# Substitutions in an antibody Fv designed against an AbrB family regulator

The target was an AbrB family transcriptional regulator from Oscillospiraceae, possibly a single domain of it.

Target sequence: MKHKIIDLTEPDNGCEGYQEGEEPTVTLTLDDGRRILVPDMTAYKMGWDTGAEISDEDIEKYTREA

Starting Fv, numbered sequentially along each chain: VH: QVQLVQSGGGVVQPGRSLKLSCLASGYTFTNYKMNWVKQRPGRGLEWIGRINPNSGVIHYNQDFKDRFTISRDKSKNTLYLQMNSLRPEDTAVYYCARLRPPARGDWGQGTLVTVSS VL: DIQMTQSPSTLSASVGDRVTITCKASENIDFVLSWYQQKPGKAPKLLIYGADRLHTGVPSRFSGSGSGTDFTLTISSLQPDDFATYYCGQQNPYSSTFGQGTKVEVK

Predicted starting complex, target first:
């Protein structure tokens, strides 16, 4: 099953940002009301942005814990 | 439809200040980082800095950090560039832009600033 | 700071030519590289993001390739509308950097 991405939120990280080896994330807001964190580079590669779709398989595989 | 509408440019004397504006519409303003980019006549693009409109956190190109300040007003969906102690080499078109991949490509129309005695 | 170096600075070409522009990053930027087109008096326009992905509405004659430090923009058959200046740009969490530009002009 696929879900539409209705918005994307860039992270609030300041100068403490990401440490070396730490994985930057972005928040996807889905049409079913979920807000999920996925790796920024993966969202970039997959084209996950407003108006695109993400599958249940990809949600399970790539969602990160806050 | 995403729009970035710029204003605030003009001709000013060296040593003066100018504040540029960029009005955003068509998207959730606080969700996306915003950038200022400088382009001198006949020259390339030079990144000035980026602000997260939600938190107000800013990253600057060091060449601009001492005289230029980025800010925003969340209630007006407006991005600002405060330019102080202006010099002739600051003569340029200034763009606001959403540069965040994967599919961003929204640029304002540009604002001409001319610093001349 | 990551420096982006484009080659060539100026390129003379005819309609129908295959045009290749290169961009070299001073350090590994993975695939986080965009290409922009700019015409005089206009704002830059996004063509390619993620090194090889076409932005919406961009003609398929444009393509991008590369990863790491070496990237290429290709126009397979140059059209009259493609005479413009092209920039590469990188975006990391702390900064953005642009190449110096490549002007594609009529031969």
């Amino acid at each position: 099953m696929k879900h539409k991405i209705i918005d994307l939120t860039e992270p609030d990280n300041g100068c403490e940002g990401y440490q070396e080896g730490e994985e930057p994330t972005v928040t996807l807001t889905l049409d079913d009301g979920r807000r999920i964190l996925v790796p920024d580079m993966t969202a970039y590669k997959m084209g996950w942005d407003t108006g695109a779709e993400i599958s249940d398989e990809d949600i399970e595989k790539y969602t990160r814990e806050a | 439809q995403v729009q970035l509408v710029q204003s605030g440019g003009g001709v000013v004397q060296p040593g003066r200040s100018l504040k540029l504006s960029c009005l955003a519409s068509g998207y959730t303003f606080t969700n996306y980082k915003m950038n200022w980019v400088k382009q001198r006549p006949g020259r390339g693009l030079e990144w000035i800095g980026r602000i997260n409109p939600n938190s107000g956190v800013i990253h600057y190109n060091q060449d601009f950090k001492d005289r230029f300040t980025i800010s925003r007003d969340k209630s007006k969906n407006t991005l600002y560039l405060q330019m102080n102690s202006l010099r002739p080499e600051d003569t340029a078109v200034y763009y606001c832009a959403r540069l965040r991949p994967p599919a961003r490509g929204d640029w304002g129309q540009g604002t001409l600033v001319t610093v001349s005695s | 700071d990551i420096q982006m170096t484009q080659s060539p600075s100026t390129l003379s070409a005819s309609v129908g030519d295959r045009v290749t522009i290169t961009c070299k990053a001073s350090e590994n930027i993975d695939f986080v590289l965009s290409w922009y087109q700019q015409k005089p008096g206009k704002a830059p326009k996004l063509l390619i993001y993620g090194a090889d992905r076409l932005h919406t509405g961009v003609p398929s004659r444009f393509s991008g390739s590369g990863s790491g430090t070496d990237f290429t923009l290709t126009i397979s058959s140059l059209q009259p509308d493609d005479f413009a200046t092209y920039y590469c740009g990188q975006q990391n969490p702390y900064s953005s950097t642009f190449g110096q530009g490549t002007k594609v002009e009529v031969k």

Nothing here rests on measurement; all structures and effects on binding were predicted.

## Heavy R100Y

The predicted affinity of the heavy R100Y variant came out far behind that of the starting design, which remained the reference. In CDR-H3, Arg100 had rested against target Glu10 and formed a salt bridge with target Asp40. With tyrosine, the complex could not be modelled reliably, suggesting that a neutral ring was a poor replacement for a cation between two acids.

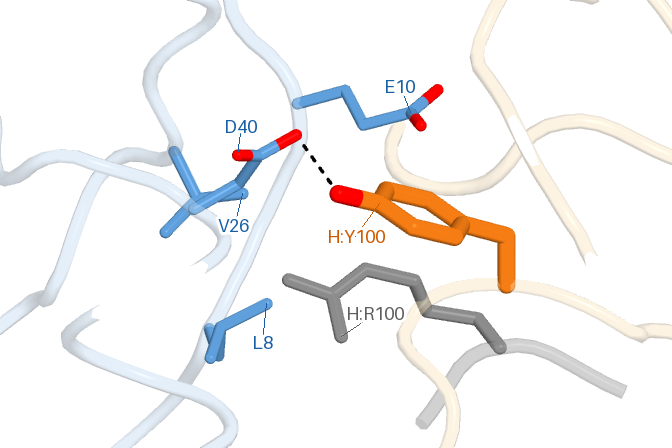
Heavy R100Y near target Glu10 and Asp40, with the old side chain gray, the new one orange and target residues blue. Each close-up shows one of several predicted models, with close polar atoms joined by dashes; the discussion ignores those that don't recur across predictions.

## Heavy S55A

Upon heavy S55A, the complex was predicted to form more readily, and this variant became the reference. Serine and alanine at this CDR-H2 position both only grazed target Asp12, so the contacts did not explain the gain.

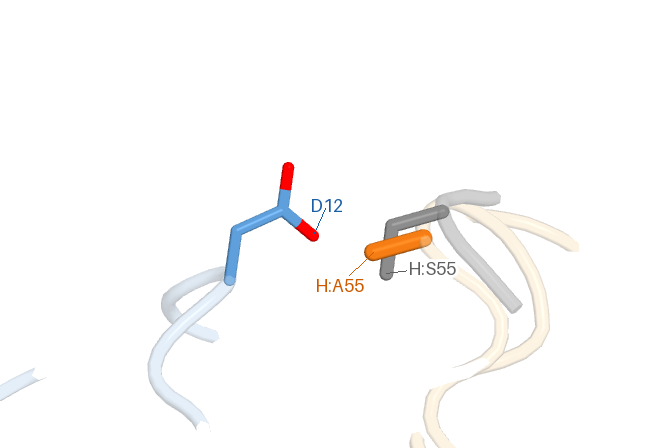
Heavy S55A beside target Asp12.

## Light G50R/Q91F

Light G50R/Q91F made predicted binding stronger, and both substitutions were carried forward. In CDR-L2, Arg50 kept the hydrogen bond that the glycine backbone had made to target Tyr44, added one to that residue's backbone, and lay against target Tyr44 and Lys45. In CDR-L3, Phe91 reached target Met41 and Tyr44, where glutamine had made no lasting contact.

The pose shifted, costing heavy Thr28 and Asn31 their hydrogen bonds to target Asp7, while heavy Arg100 gained one to the backbone of target Asp40. Fuller burial of this target helix probably outweighed the losses, although the two substitutions' shares could not be separated.

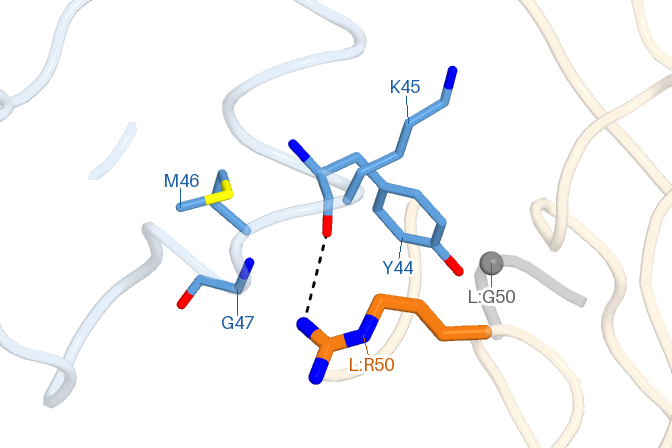
Light G50R beside target Tyr44 and Lys45.

## Heavy K33R/light Y94I

When heavy K33R/light Y94I was applied, predicted binding went down, and the reference was retained. Arg33 in CDR-H1 preserved the lysine's contacts with target Glu10 and added salt bridges to target Glu10 and Asp40, plus hydrogen bonds to target Tyr18 and the Thr25 backbone. In CDR-L3, however, Tyr94 had covered target Tyr18 and Pro24, whereas isoleucine scarcely reached the proline. The lost aromatic packing may have outweighed the new polar bonds, but neither substitution was tested alone.

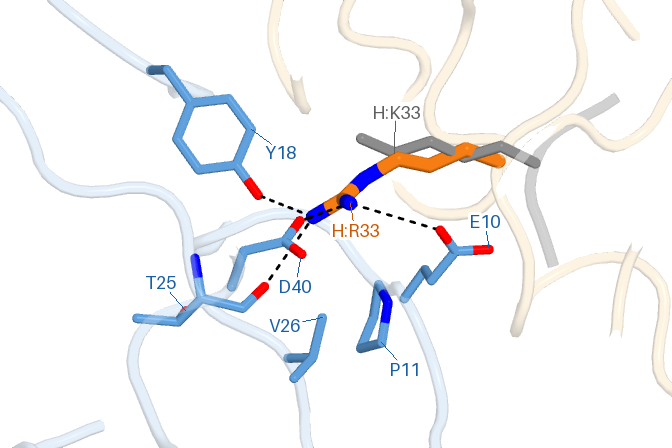
Heavy K33R among target Glu10, Tyr18, Thr25 and Asp40.

## Light N92L

Once light N92L was introduced, the modelled interaction weakened sharply, and the substitution was discarded. Leucine settled against target Met41, which the CDR-L3 asparagine had only brushed, but neighbouring light Phe91 lost its own contact with that methionine. The leucine may therefore have displaced useful packing instead of adding to it.

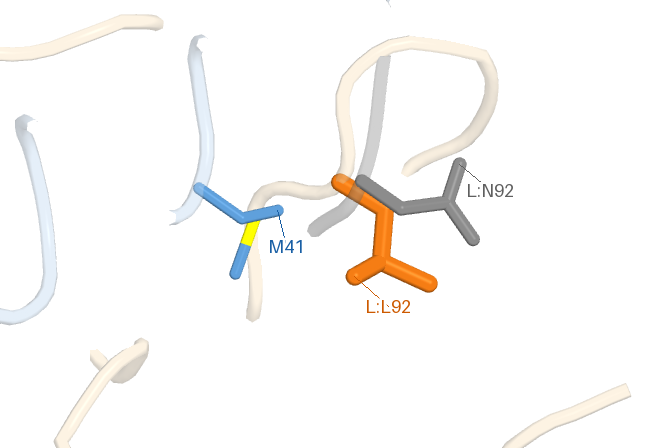
Light N92L beside target Met41.

## Heavy N31E/light V32L

For heavy N31E/light V32L, the predicted consequence was much worse binding, so neither was kept. Glu31 in CDR-H1 reproduced the asparagine's contact with target Thr9 and its backbone hydrogen bond with target Glu10, though it brought negative charge to an acidic stretch. Leu32 in CDR-L1 still met target Tyr44 and Lys45 but lacked the valine's contact with Met41. Nearby, light Arg50 lost contacts with target Tyr44 and light Asp30 with target Lys45. Charge repulsion and crowding were both plausible causes.

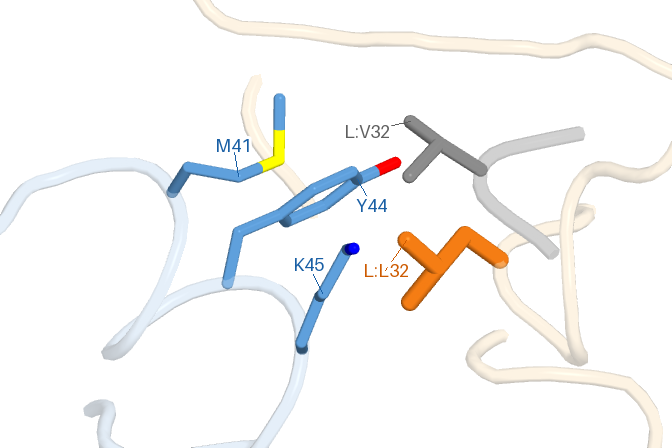
Light V32L against target Met41, Tyr44 and Lys45.

## Light P93Y

The computed affinity of the light P93Y variant fell far behind that of the reference, which stood. Pro93 in CDR-L3 had fitted against target Pro24, Asp40 and Met41. Tyrosine retained target Pro24 and reached Tyr18 but gave up Asp40 and Met41. The compact proline ring seemed better suited to this junction and may also have held its loop in shape.

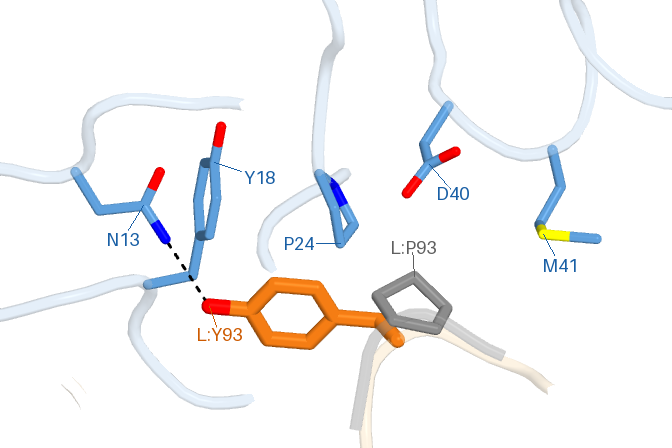
Light P93Y among target Tyr18, Pro24, Asp40 and Met41.

## Light R50N

Upon light R50N, the complex was predicted to form far less readily, and arginine was retained. Its hydrogen bonds to target Tyr44 and packing with Tyr44 and Lys45 gave way to a glancing contact with target Gly47. Light Phe91 also lost target Met41. This single substitution showed that the position mattered in its own right, probably because arginine could both lie along the helix and bond to its backbone.

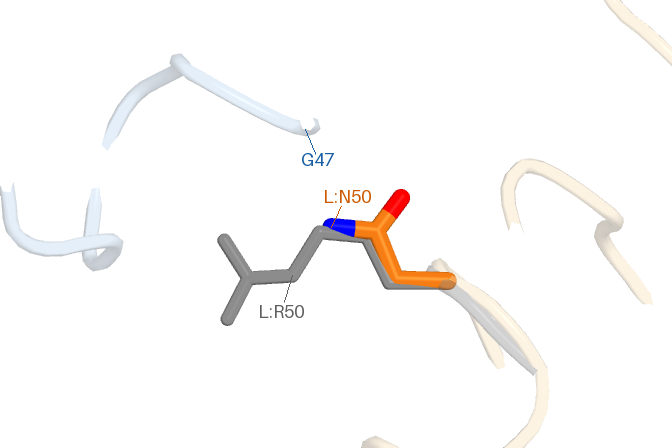
Light R50N near target Gly47, with the old binder superimposed on the new pose.

## Light Y49R

Light Y49R made predicted binding much weaker and was rejected. This framework tyrosine had only skimmed target Tyr44 in the reference, yet arginine left no dependable model of the complex. So slight a contact could hardly explain the loss; the ring may instead have supported the adjacent binding loops.

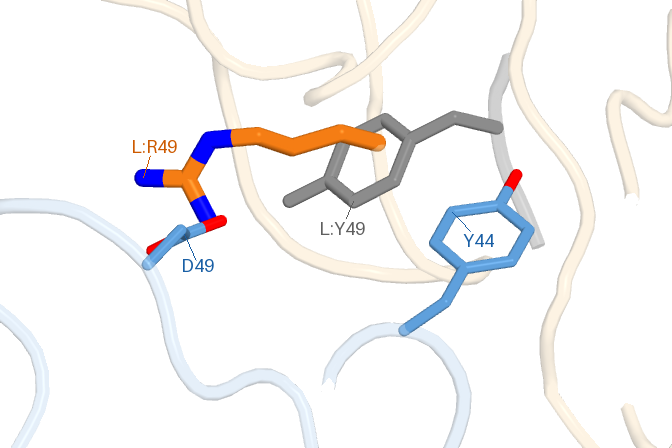
Light Y49R near target Tyr44 and Asp49.

## Heavy Y32W

With heavy Y32W applied to the binder, predicted binding dropped steeply, and the reference was unchanged. Tyr32 in CDR-H1 had hydrogen-bonded to target Asp7, and the tryptophan variant could not be placed on the target with confidence. Tryptophan is bulkier and has no hydroxyl, and either difference could have been responsible.

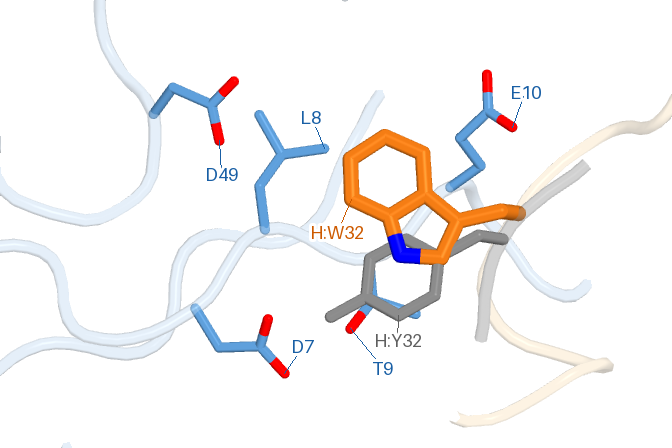
Heavy Y32W beside target Asp7, Leu8 and Thr9.

## Heavy R100K/light Y94F

Once heavy R100K/light Y94F was introduced, the predicted interaction weakened greatly, and both were set aside. Arg100 had engaged target Asp40 through a salt bridge and a bond to its backbone, while touching target Leu8, Glu10 and Tyr44. Tyr94 had lain against target Tyr18 and Pro24. No trustworthy arrangement emerged for the variant. Lysine keeps the charge but lacks the flat, multiply bonding guanidinium, which might explain the loss, although removal of the tyrosine hydroxyl could also have contributed.

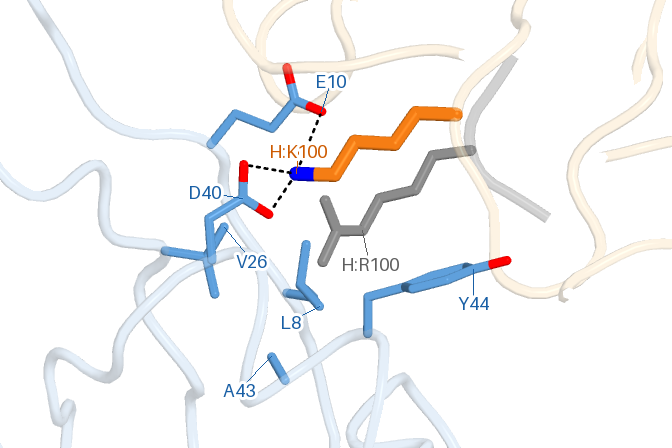
Heavy R100K among target Leu8, Glu10, Asp40 and Tyr44.

## Heavy H59Y/G105A

The predicted consequence of heavy H59Y/G105A was improved binding, and the pair entered the reference. His59 in CDR-H2 had hardly reached target Tyr18, whereas tyrosine lay against it and hydrogen-bonded to its backbone. Heavy Asn54 also gained a hydrogen bond to target Asp12, and light Pro93 a contact with target Tyr18. Position 105 in CDR-H3 made no persistent target contact with either residue. The longer aromatic side chain offered the more visible explanation, but stiffening of CDR-H3 by alanine could not be excluded.

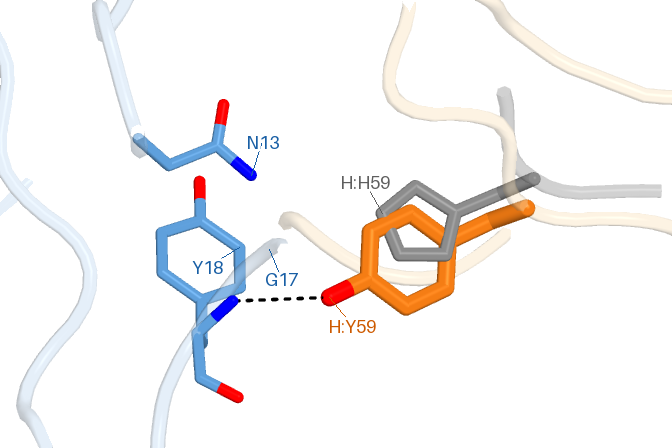
Heavy H59Y near target Gly17 and Tyr18.

## Heavy P101I/light D30P

In predicted affinity, the heavy P101I/light D30P variant came out far behind the reference and was dropped. Pro101 in CDR-H3 had rested on target Tyr44, and Asp30 in CDR-L1 had formed a salt bridge with target Lys45. The variant's binding mode could not be established. Besides deleting that charge pair, the substitutions removed a proline from one loop and put one into another, so either loop might have been distorted.

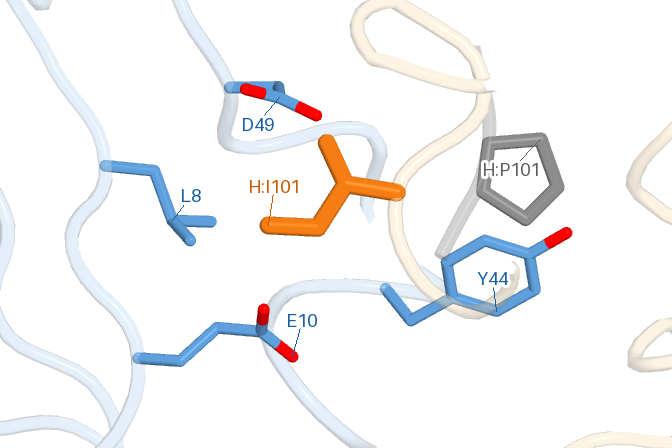
Heavy P101I near target Tyr44 and Asp49, with the variant superimposed on the earlier design's pose.

## Heavy A55S

Upon heavy A55S, which restored the original serine, the modelled complex formed less readily, so alanine stayed. Alanine had grazed target Asp12 and Gly14, while serine grazed Gly17 in a shifted pose. Heavy Asn52 lost its hydrogen bond to the backbone of target Pro11, and heavy Val57 lost target Cys15 and Gly17, although heavy Lys33 and Arg100 gained salt bridges. Alanine was thus preferred in two backgrounds, perhaps through its influence on how CDR-H2 sat against this target loop.

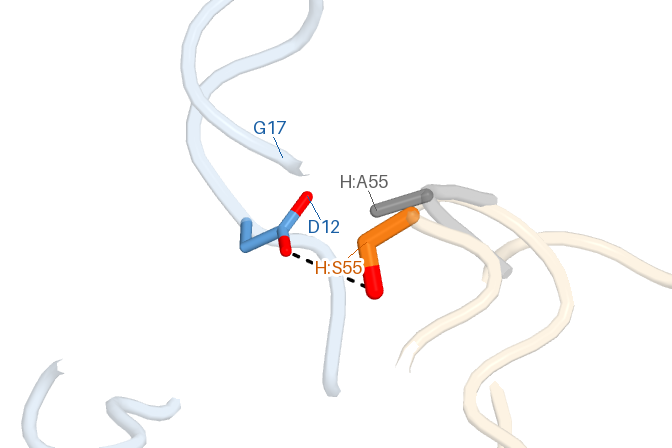
Heavy A55S near target Asp12 and Gly17, with the old binder superimposed on the new pose.

## Heavy N31T/light R50Y

Heavy N31T/light R50Y made computed binding far weaker and was not adopted. Thr31 maintained the asparagine's contacts with target Thr9 and Glu10. Tyr50, however, met target Gly47 and abandoned the arginine's packing and hydrogen bond with target Tyr44. Heavy Pro101 also lost that tyrosine, and heavy Tyr59 and Arg100 lost their bonds to the target backbone. The resemblance to light R50N pointed to position 50, without clearing the threonine.

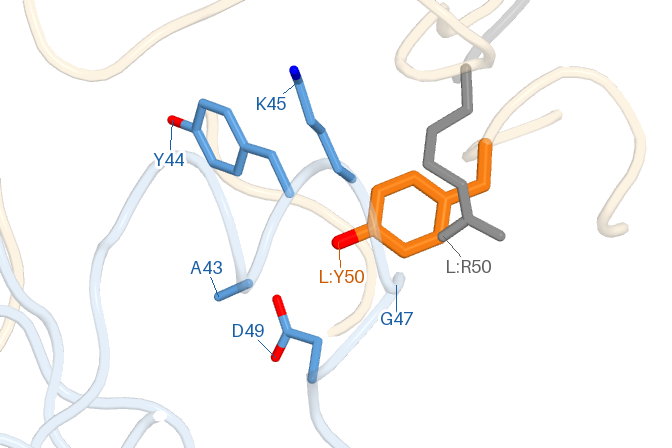
Light R50Y near target Tyr44, Lys45 and Gly47.

## Heavy N54K/light F31Y

When heavy N54K/light F31Y was applied, expected binding went down, and the reference was kept. Asn54 in CDR-H2 had hydrogen-bonded to target Asp12; lysine, despite its complementary charge, made only marginal contact. In CDR-L1, Phe31 had leaned on target Lys45, whereas tyrosine held no stable contact. Each substitution gave up an interaction, so either could have caused the decline.

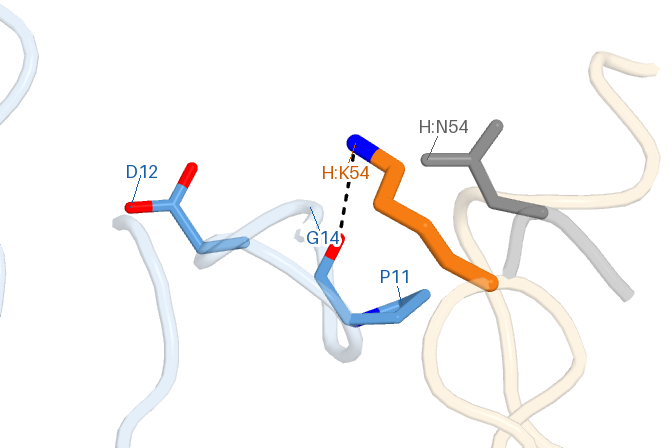
Heavy N54K near target Pro11, Asp12 and Gly14.

## Heavy Y32W with Tyr59 and Ala105 present

Once heavy Y32W was introduced into the updated reference, the predicted interaction again weakened severely, and tyrosine was retained. This time a pose was obtained, in which tryptophan touched target Leu8 but did not replace the hydrogen bond to target Asp7. Further away, heavy Asn54 lost its bond to target Asp12, and heavy Tyr59 and light Pro93 their packing with target Tyr18. The larger ring appeared to unsettle the interface well beyond its own site.

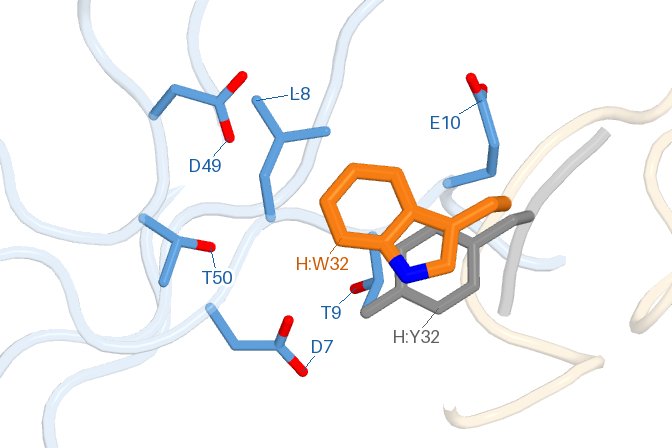
Heavy Y32W near target Asp7, Leu8 and Glu10.

## Light F31Y/V32F

For light F31Y/V32F, the prediction was that binding worsened, and neither substitution was carried forward. Tyr31 still met target Lys45, and Phe32 touched target Met41, Tyr44 and Lys45 just as valine had. These unchanged contacts did not account for the decline.

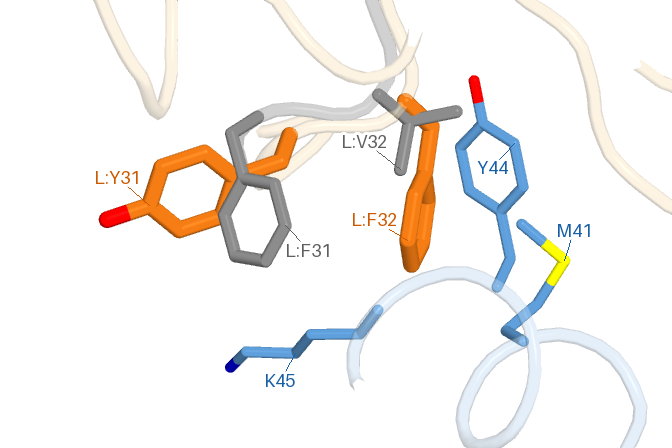
Light V32F and F31Y against target Met41, Tyr44 and Lys45.

## The resulting design

The best design combined heavy S55A/H59Y/G105A with light G50R/Q91F. It was predicted to bind far better than the starting Fv, with a confidently modelled interface.

Final sequence: VH: QVQLVQSGGGVVQPGRSLKLSCLASGYTFTNYKMNWVKQRPGRGLEWIGRINPNAGVIYYNQDFKDRFTISRDKSKNTLYLQMNSLRPEDTAVYYCARLRPPARADWGQGTLVTVSS VL: DIQMTQSPSTLSASVGDRVTITCKASENIDFVLSWYQQKPGKAPKLLIYRADRLHTGVPSRFSGSGSGTDFTLTISSLQPDDFATYYCGQFNPYSSTFGQGTKVEVK

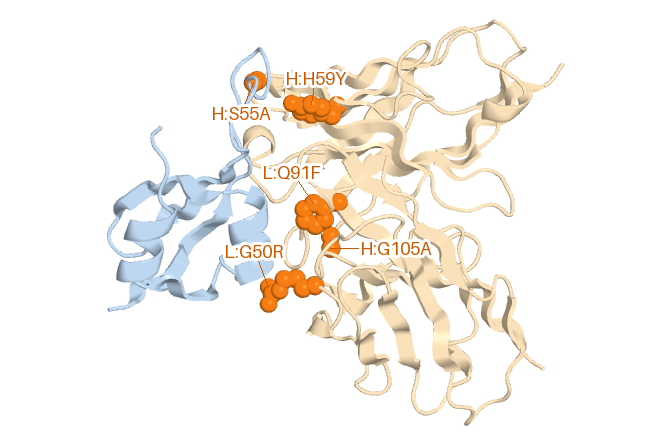
The whole final complex, with the target pale blue, the binder pale orange and side chains differing from the start as orange spheres.

## What the target wants from a binder

The predictions favored close enclosure of the target helix bearing Met41, Tyr44 and Lys45. In the best design this came from a long, hydrogen-bonding arginine at light 50, aromatic phenylalanines at light 31 and 91, and compact side chains at light Val32, light Pro93 and heavy Pro101. Light Asp30 paired with target Lys45.

At the target's acidic residues, the predictions favored specific partners: heavy Arg100 for Asp40 and heavy Tyr32 for Asp7. Heavy Lys33, Asn54 and Arg104 served target Glu10, Asp12 and Asp49, respectively, though none was tested alone. Tyrosines at heavy 59 and light 94 covered target Tyr18, while heavy 55 did better with alanine than serine despite minimal contact.

The models argued against replacing heavy Arg100 or light Arg50, placing tryptophan at heavy 32 or arginine at light 49, and adding bulk at light 32, 92 or 93. Extra salt bridges or hydrophobic contacts did not raise predicted affinity in variants that also gave up established packing.